The target is FliW, a flagellar assembly factor from Bacillales, and the binder is a nanobody. Every structure here is modelled, and the effect of each sequence change is inferred from the predicted interface rather than measured.

Target sequence: MNLQTKFHGEVEINEERVIHFNTGIPGFIDEKKFCILPIEETPLFVLQSVKSAETAFILTEPFSFFTDYEFDLPEEVTETLSISSDKDVAVFAILTVQEPFEKTTANLQAPVVINQKEKQGKQVILNGTSYTTKHPLITKEGK

Starting nanobody: QVQLQESGGGLVQAGGSLRLSCAASGNTSSDFYMGWYRQAPGKEREFVAAIVLGVMTFYADSVKGRFTISRDNAKNTVYLQMNSLKPEDTAVYYCASGSRKYWGQGTQVTVSS

Predicted complex (target, then binder):
Amino acid sequence: MNLQTKFHGEVEINEERVIHFNTGIPGFIDEKKFCILPIEETPLFVLQSVKSAETAFILTEPFSFFTDYEFDLPEEVTETLSISSDKDVAVFAILTVQEPFEKTTANLQAPVVINQKEKQGKQVILNGTSYTTKHPLITKEGK
Amino acid sequence: QVQLQESGGGLVQAGGSLRLSCAASGNTSSDFYMGWYRQAPGKEREFVAAIVLGVMTFYADSVKGRFTISRDNAKNTVYLQMNSLKPEDTAVYYCASGSRKYWGQGTQVTVSS
């Protein structure tokens, strides 16, 4: 299929790459279908709406920047996403890009969780952790 | 269509500095991604640096701390400041945009010992 994107122009993708967000994303409840487009040479990705070219989010794999990042998925989420194995799960954090780059933050409180096998995703709000929506991506030690 | 034009290459002694420029024109992905790559004779083209959304910068390990990528959005131009140059930095330097869909013609950088 041909996809209109915010940052990559028009791209051709296999329909198997479409990830279903059956409840949308908070603030974008009508956006049910996304794909993930890599940003080459970086640990960054774009979560691109299939329906709306202007709806896109910058993602990172949070474990690359936050080596101690960990959480338990609520059983409801595991069931909703049909997760049967940890190896099928991909985890991303949405970035808030700021100038200068050192002020850029990651939302570790609400990761985007994807079952890569079943092609289902959800932005999951974590309760009972100290994670926030504005974790600095860059620290003096890390970068 | 995007057109990329590199400039600023040349001959420099080890320890010296050069500043490369990449001017972008046309329908431009330079608002999103611009990267620098290099290719030495007989070697594969390798990543050097990238700037994403005009803000987020990434570097190959071999150039971290010596090279700085920056962008002037008003001129639609990306720069690579290369300091503390080494003979190993000798290569043709290319800029790229659109997730490496568009490439410039390259500019030669030669670092003499």
């Amino acid at each position: 299929m041909n996809l209109q994107t915010k940052f990559h122009g028009e791209v051709e993708i296999n329909e198997e790459r479409v990830i279903h967000f059956n409840t949308g994303i908070p603030g974008f409840i009508d956006e049910k279908k996304f794909c993930i487009l890599p940003i080459e040479e970086t640990p960054l990705f774009v979560l691109q709406s299939v329906k709306s070219a202007e709806t896109a989010f910058i993602l990172t794999e949070p474990f690359s920047f936050f080596t101690d990042y960990e959480f338990d998925l609520p059983e409801e989420v595991t069931e909703t996403l049909s997760i049967s194995s940890d190896k099928d799960v991909a985890v991303f954090a949405i970035l808030t890009v700021q100038e200068p780059f050192e002020k850029t933050t990651a939302n570790l409180q609400a990761p985007v969780v994807i079952n890569q096998k079943e092609k289902q995703g959800k932005q999951v709000i974590l309760n009972g952790t100290s994670y926030t929506t504005k974790h600095p991506l860059i620290t003096k030690e890390g970068k | 269509q995007v057109q990329l034009q590199e400039s600023g290459g040349g001959l420099v002694q080890a320890g010296g500095s050069l500043r490369l420029s990449c001017a972008a024109s046309g329908n431009t992905s330079s608002d999103f991604y611009m990267g620098w790559y290099r290719q030495a004779p007989g070697k594969e083209r390798e990543f050097v640096a990238a700037i994403v959304l005009g803000v987020m910068t990434f570097y190959a390990d071999s150039v971290k701390g010596r090279f700085t990528i920056s962008r002037d959005n008003a001129k639609n131009t990306v720069y690579l400041q290369m300091n503390s140059l080494k003979p190993e930095d000798t290569a043709v330097y290319y800029c790229a945009s659109g997730s490496r869909k568009y490439w410039g013609q390259g500019t030669q950088v030669t670092v003499s010992s």

Numbering is sequential along each chain and follows no antibody scheme. The site consists mostly of FliW loops: one carries F7 and H8, another runs from I39 to L44 and includes acidic E40 and E41, and a third leads from V97 to helical F101. Substitutions are always in the binder. Each variant is built on and compared with the template, the best design so far.

## Positions 55 and 56

In CDR2, V55 touches the target's V97, E99 and F101, and M56 touches its L44, V97 and F101. What happens with V55->F and M56->A?

Predicted affinity increases, and both substitutions enter the template. F55 adds the target's Q98, while A56 keeps only F101. The ring may cover this loop better with a small neighbor, though neither change is tested alone.

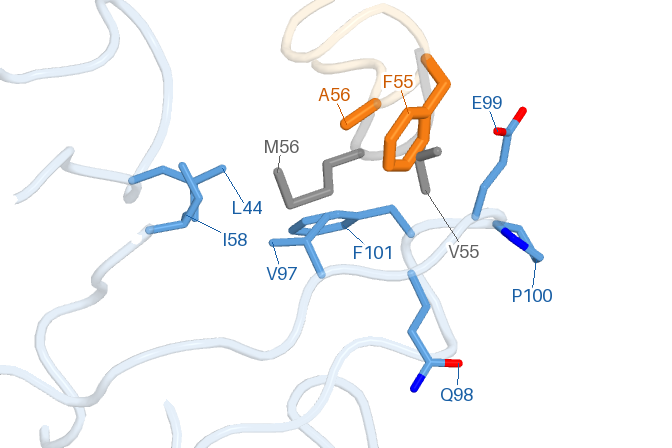
V55->F and M56->A beside target L44 and V97 to F101, with old side chains gray, new ones orange and target residues blue. These views use one predicted model apiece and draw its polar contacts as dashes; the text goes by what most predictions agree on, which may be fewer bonds.

## Positions 55 and 100

F55 spans the target's V97, Q98, E99 and F101. In CDR3, R100 lies against target E40 and forms a salt bridge with E41. How do F55->L and R100->G fare?

The pair is computed to be unfavorable. L55 reaches only E99, and G100 makes no lasting contact. Lost nonpolar coverage and lost charge pairing could both contribute.

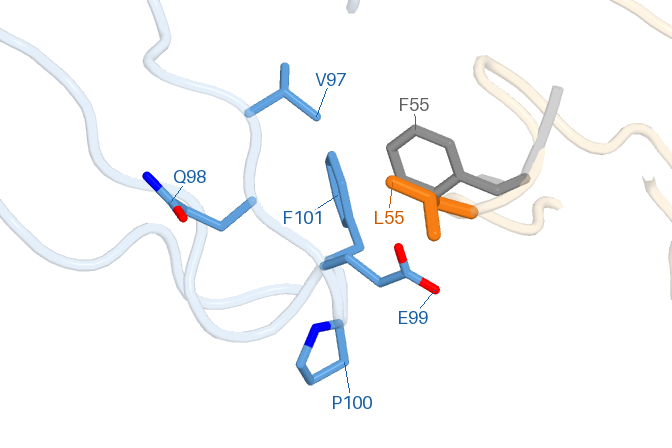
F55->L beside target V97 to F101.

## Positions 53 and 58

In CDR2, L53 meets the target's F7 and V97, and F58 rests on its T42, P43, L44 and F101. What follows from L53->I and F58->D?

The predicted effect is strongly negative. The binder cannot be placed reliably, so its new contacts are unknown. A carboxylate would plausibly suit this largely nonpolar patch near acidic residues poorly, but I53 may share the blame.

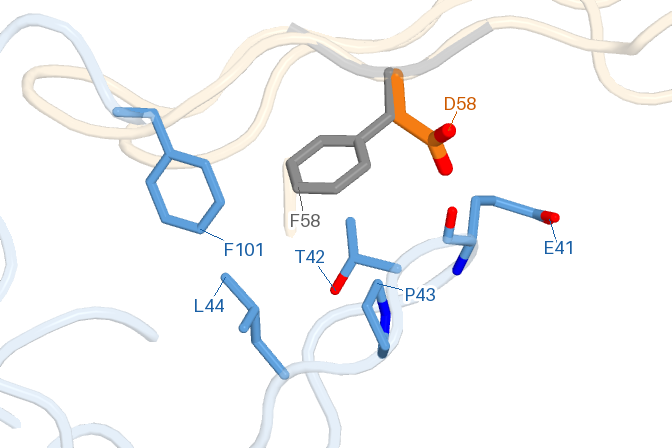
F58->D, laid onto the template's pose, beside target E41 to L44 and F101.

## Positions 32, 98 and 99

In CDR1, F32 touches the target's F7, H8 and I39. In CDR3, G98 has no steady partner and S99 grazes target H8, P38 and E40. What do F32->M, G98->N and S99->N do?

The combination is computed to be favorable and becomes the template. N99 settles against H8 and E40 and hydrogen-bonds to the backbone of P38 and E40. M32 keeps F7 and I39, and N98 remains unengaged. The new hydrogen bonds are a likely explanation, although their contribution is not isolated.

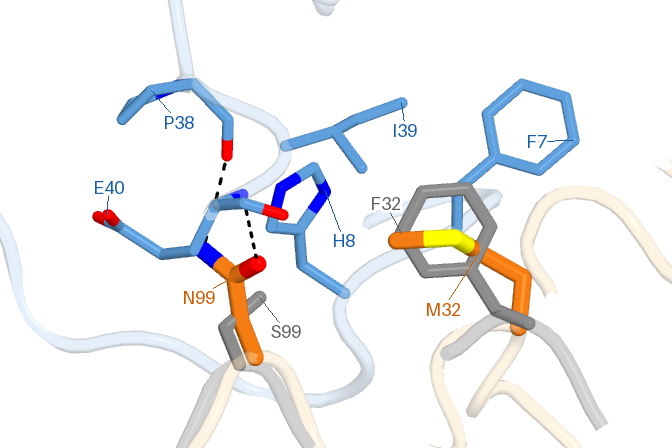
S99->N and F32->M beside target F7, H8 and P38 to E40.

## Positions 30, 55 and 58

S30 makes no steady contact, F55 covers the target's V97 loop, and F58 covers its T42 to L44 and F101. Where do S30->I, F55->L and F58->Y lead?

Predicted affinity decreases sharply. I30 finds no partner, L55 retains only E99, and Y58 loses L44 and F101. CDR2 seems to give up much of its hydrophobic footing.

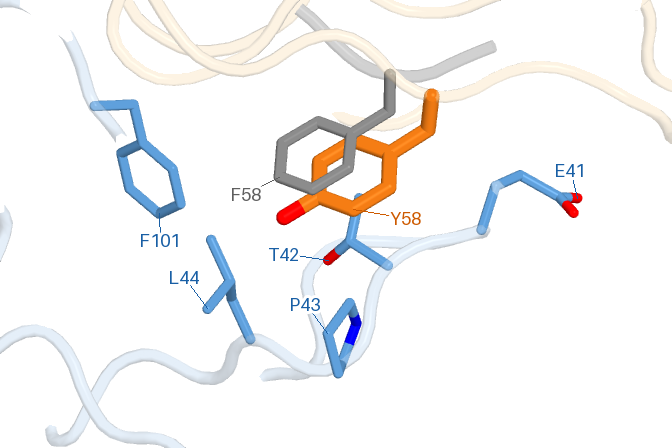
F58->Y beside target E41 to L44 and F101.

## Positions 33, 58 and 100

Y33 touches the target's E40, F58 lies on its T42 to L44 and F101, and R100 pairs with its E40 and E41. What is the effect of Y33->L, F58->Y and R100->K?

It is predicted to be negative. K100 preserves the salt bridges but no longer packs against E40, and Y58 again misses F101. L33 moves onto F7, H8 and I39, while the binder's M32 loses F7 and I39. These small packing losses may add up.

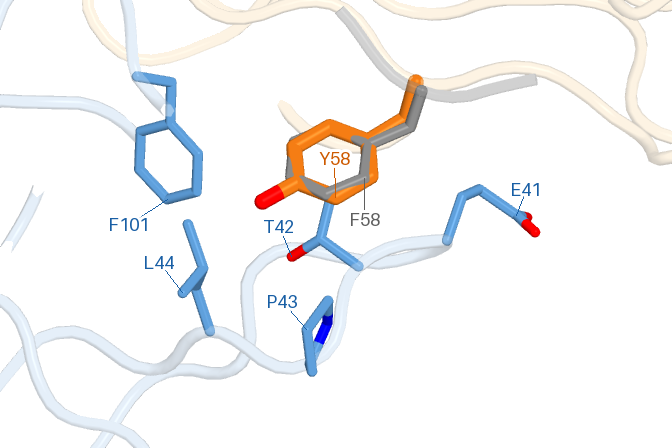
F58->Y next to target T42, P43, L44 and F101.

## Positions 99, 100 and 101

N99 hydrogen-bonds to the backbone of target P38 and E40, R100 pairs with E40 and E41, and the binder's K101 brushes target E10. How does the template respond to N99->Q, R100->Y and K101->L?

Predicted affinity decreases. Q99 stays against H8 and E40 without the backbone bonds, perhaps because it is too long. Y100 hydrogen-bonds to E41 but cannot form salt bridges, and L101 is unengaged. Shedding positive charge beside an acidic loop is probably costly.

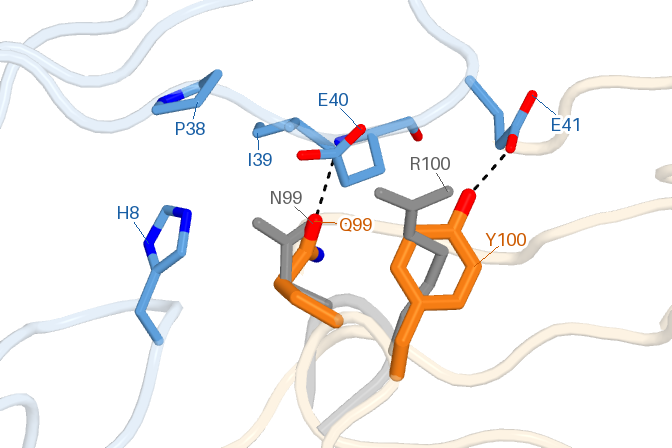
N99->Q and R100->Y beside target H8 and P38 to E41.

## Positions 52 and 53

V52 touches the target's I39 and T42, and L53 now touches its F7, I58 and V97. What comes of V52->F and L53->I?

They are computed to be strongly unfavorable. F52 reaches F7, I39, L44 and I58, but I53 loses I58, and the binder's M32 leaves F7 and I39. The ring may crowd its neighbors, though the contacts alone do not explain so large a drop.

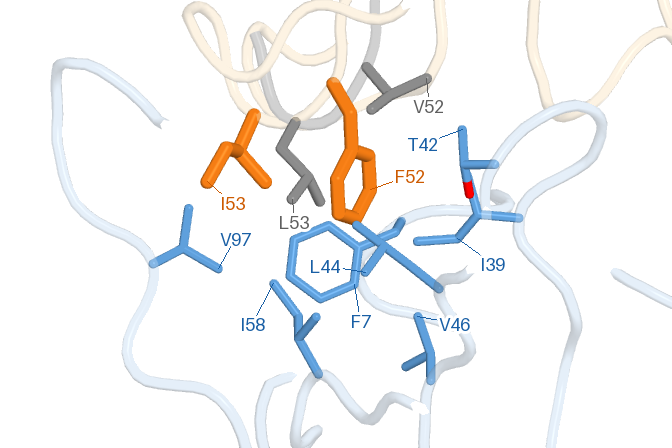
L53->I and V52->F among target F7, I39, T42, L44, I58 and V97.

## Positions 31 and 55

D31 has no steady target contact, while F55 lies along the target's V97, Q98, E99 and F101. What happens with D31->T and F55->L?

The predicted effect is large and negative. T31 stays unengaged, L55 again holds only E99, and the binder's Y33 loses E40. Losing the ring is the likelier cause, although an indirect effect of T31 remains possible.

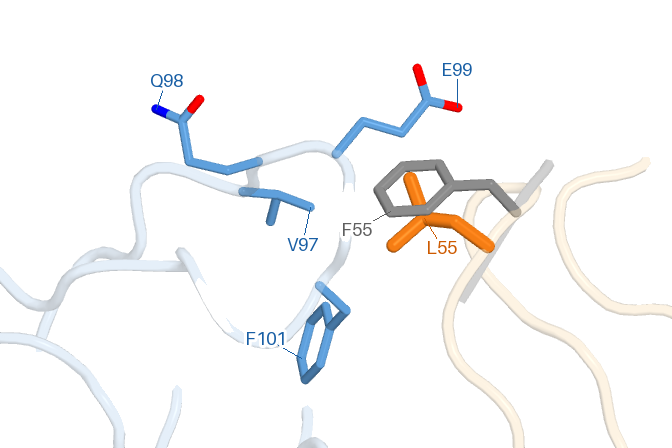
F55->L beside target V97, Q98, E99 and F101.

## Positions 58 and 99

F58 covers the target's T42 to L44 and F101, and N99 bonds to the backbone of its P38 and E40. How do F58->L and N99->W fare?

Predicted affinity decreases steeply, and no dependable binding arrangement emerges. Leucine may cover too little surface and tryptophan may be too bulky, but there are no contacts to confirm either idea.

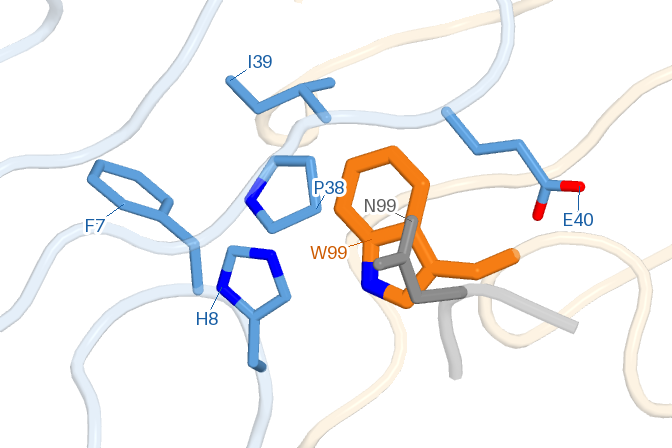
N99->W with target F7, H8 and P38 to E40.

## Positions 33 and 53

Y33 touches the target's E40, and L53 touches its F7, I58 and V97. What do Y33->I and L53->F bring?

The predicted effect is positive, and both are carried forward. F53 keeps leucine's partners and adds I39 and L44. I33 takes up F7, H8 and I39 as the binder's M32 withdraws. Together they appear to fill the hydrophobic patch more fully. L33 made the same contacts in an unfavorable variant, which hints that F53 matters without proving it.

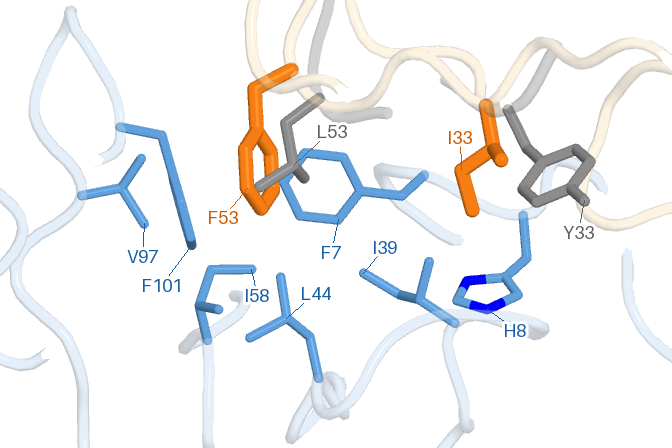
L53->F and Y33->I among target F7, H8, I39, L44, I58 and V97.

## Positions 53 and 55

F53 contacts the target's F7, I39, L44, I58 and V97, and F55 its V97, Q98, E99 and F101. What follows from F53->L and F55->L?

This variant is computed to be unfavorable. L53 gives up I39 and L44, and L55 only skims its loop. Leucine is hydrophobic too, so the rings' size and shape probably matter.

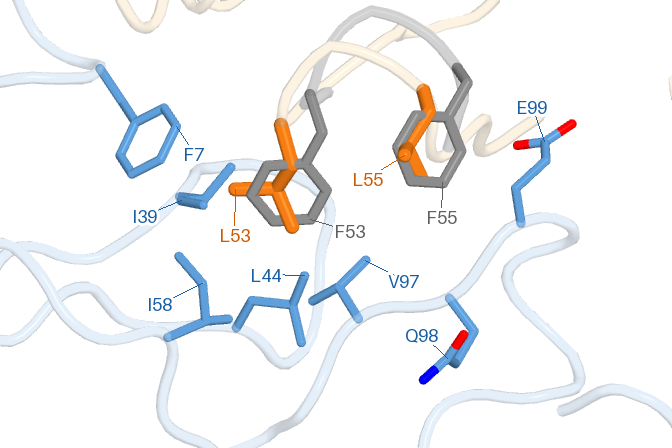
F53->L and F55->L beside target F7, I39, L44, I58 and V97 to E99.

## Positions 53, 98 and 99

F53 sits in the patch around target F7, N98 now touches target H8, and N99 bonds to the backbone of target P38 and E40. What is the result of F53->H, N98->T and N99->H?

A large decrease in affinity is predicted. H53 keeps only F7 and I58. T98 and H99 both touch H8, but the bonds to P38 and E40 vanish, as does the hydrogen bond from the binder's Y37 to E41. A smaller, polar ring at 53 and a looser hold on the acidic loop may both count.

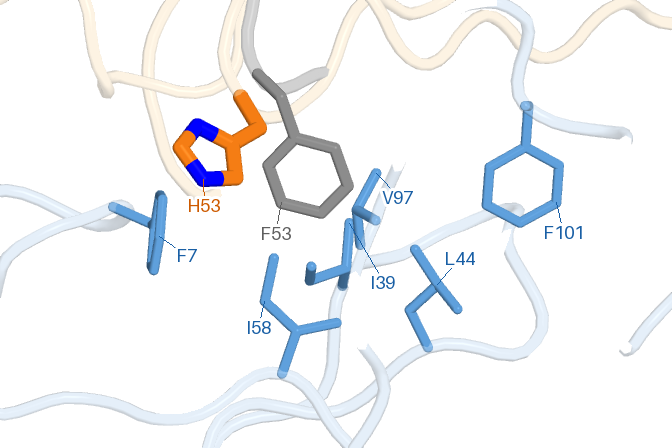
F53->H among target F7, I39, L44, I58 and V97.

## Positions 33 and 99

I33 rests on the target's F7, H8 and I39, and N99 meets its H8 and the backbone of P38 and E40. Where do I33->L and N99->W lead?

The pair is computed to be markedly unfavorable. L33 keeps only I39. W99 lies against H8, P38 and E40 and hydrogen-bonds to E40, but lacks asparagine's backbone bonds. Added bulk apparently does not make up for these losses.

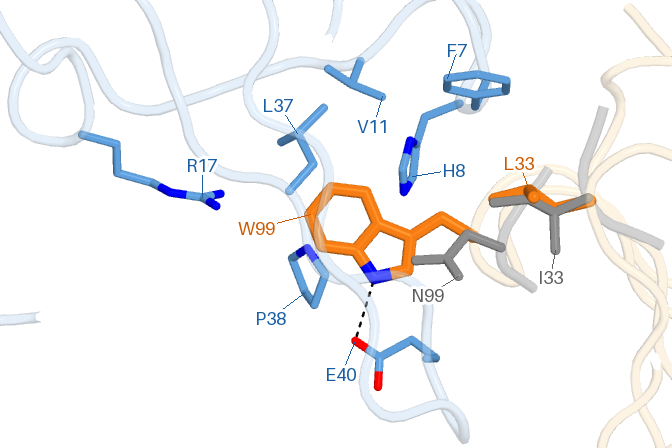
N99->W and I33->L near target F7, H8, P38 and E40.

## Positions 55 and 58

F55 covers the target's V97 loop, and F58 its T42 to L44, with both reaching F101. What do F55->Y and F58->L do?

The predicted effect is strongly negative. Y55 gains a hydrogen bond to the V97 backbone but loses Q98 and F101, while L58 merely grazes T42. The binder's A56 also leaves F101, suggesting that the new bond cannot repay the lost packing.

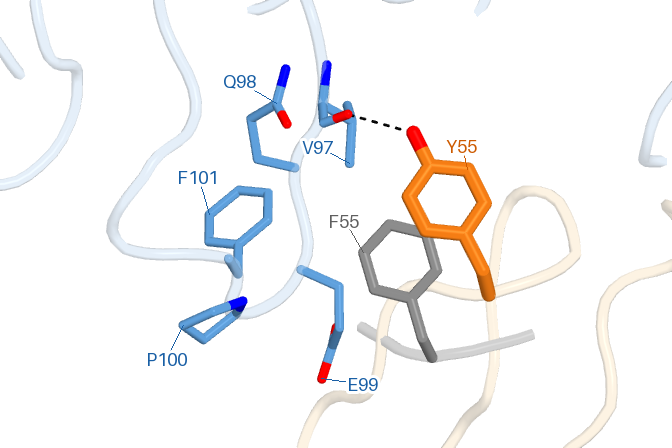
F55->Y beside target V97 to F101.

## What FliW asks of a binder

The best design carries F32->M, Y33->I, L53->F, V55->F, M56->A, G98->N and S99->N. Its modelled interface is confident, and its predicted affinity is far above that of the start.

Final nanobody: QVQLQESGGGLVQAGGSLRLSCAASGNTSSDMIMGWYRQAPGKEREFVAAIVFGFATFYADSVKGRFTISRDNAKNTVYLQMNSLKPEDTAVYYCASNNRKYWGQGTQVTVSS

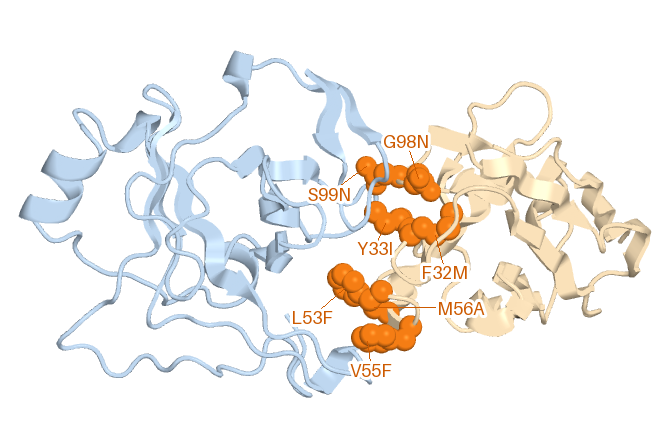
The final complex, with FliW pale blue, the binder pale orange and side chains that differ from the start as orange spheres.

The predictions favor phenylalanines in CDR2: F53 on the target's F7, I39, L44, I58 and V97, F55 along its V97 loop, and F58 on its T42 to L44 and F101. Compact V52 and A56 accompany them, and I33 covers target F7, H8 and I39. At the acidic loop, they favor N99 for backbone hydrogen bonds and R100 for salt bridges, with the framework's Y37 and F47 against target E41.

They weigh against smaller or more polar replacements for the three rings, a ring at 52, residues larger than asparagine at 99, and loss of charge at 100. Every variant combines substitutions, so these preferences are inferred, and the best supported are those that recur, at 55, 58 and 99.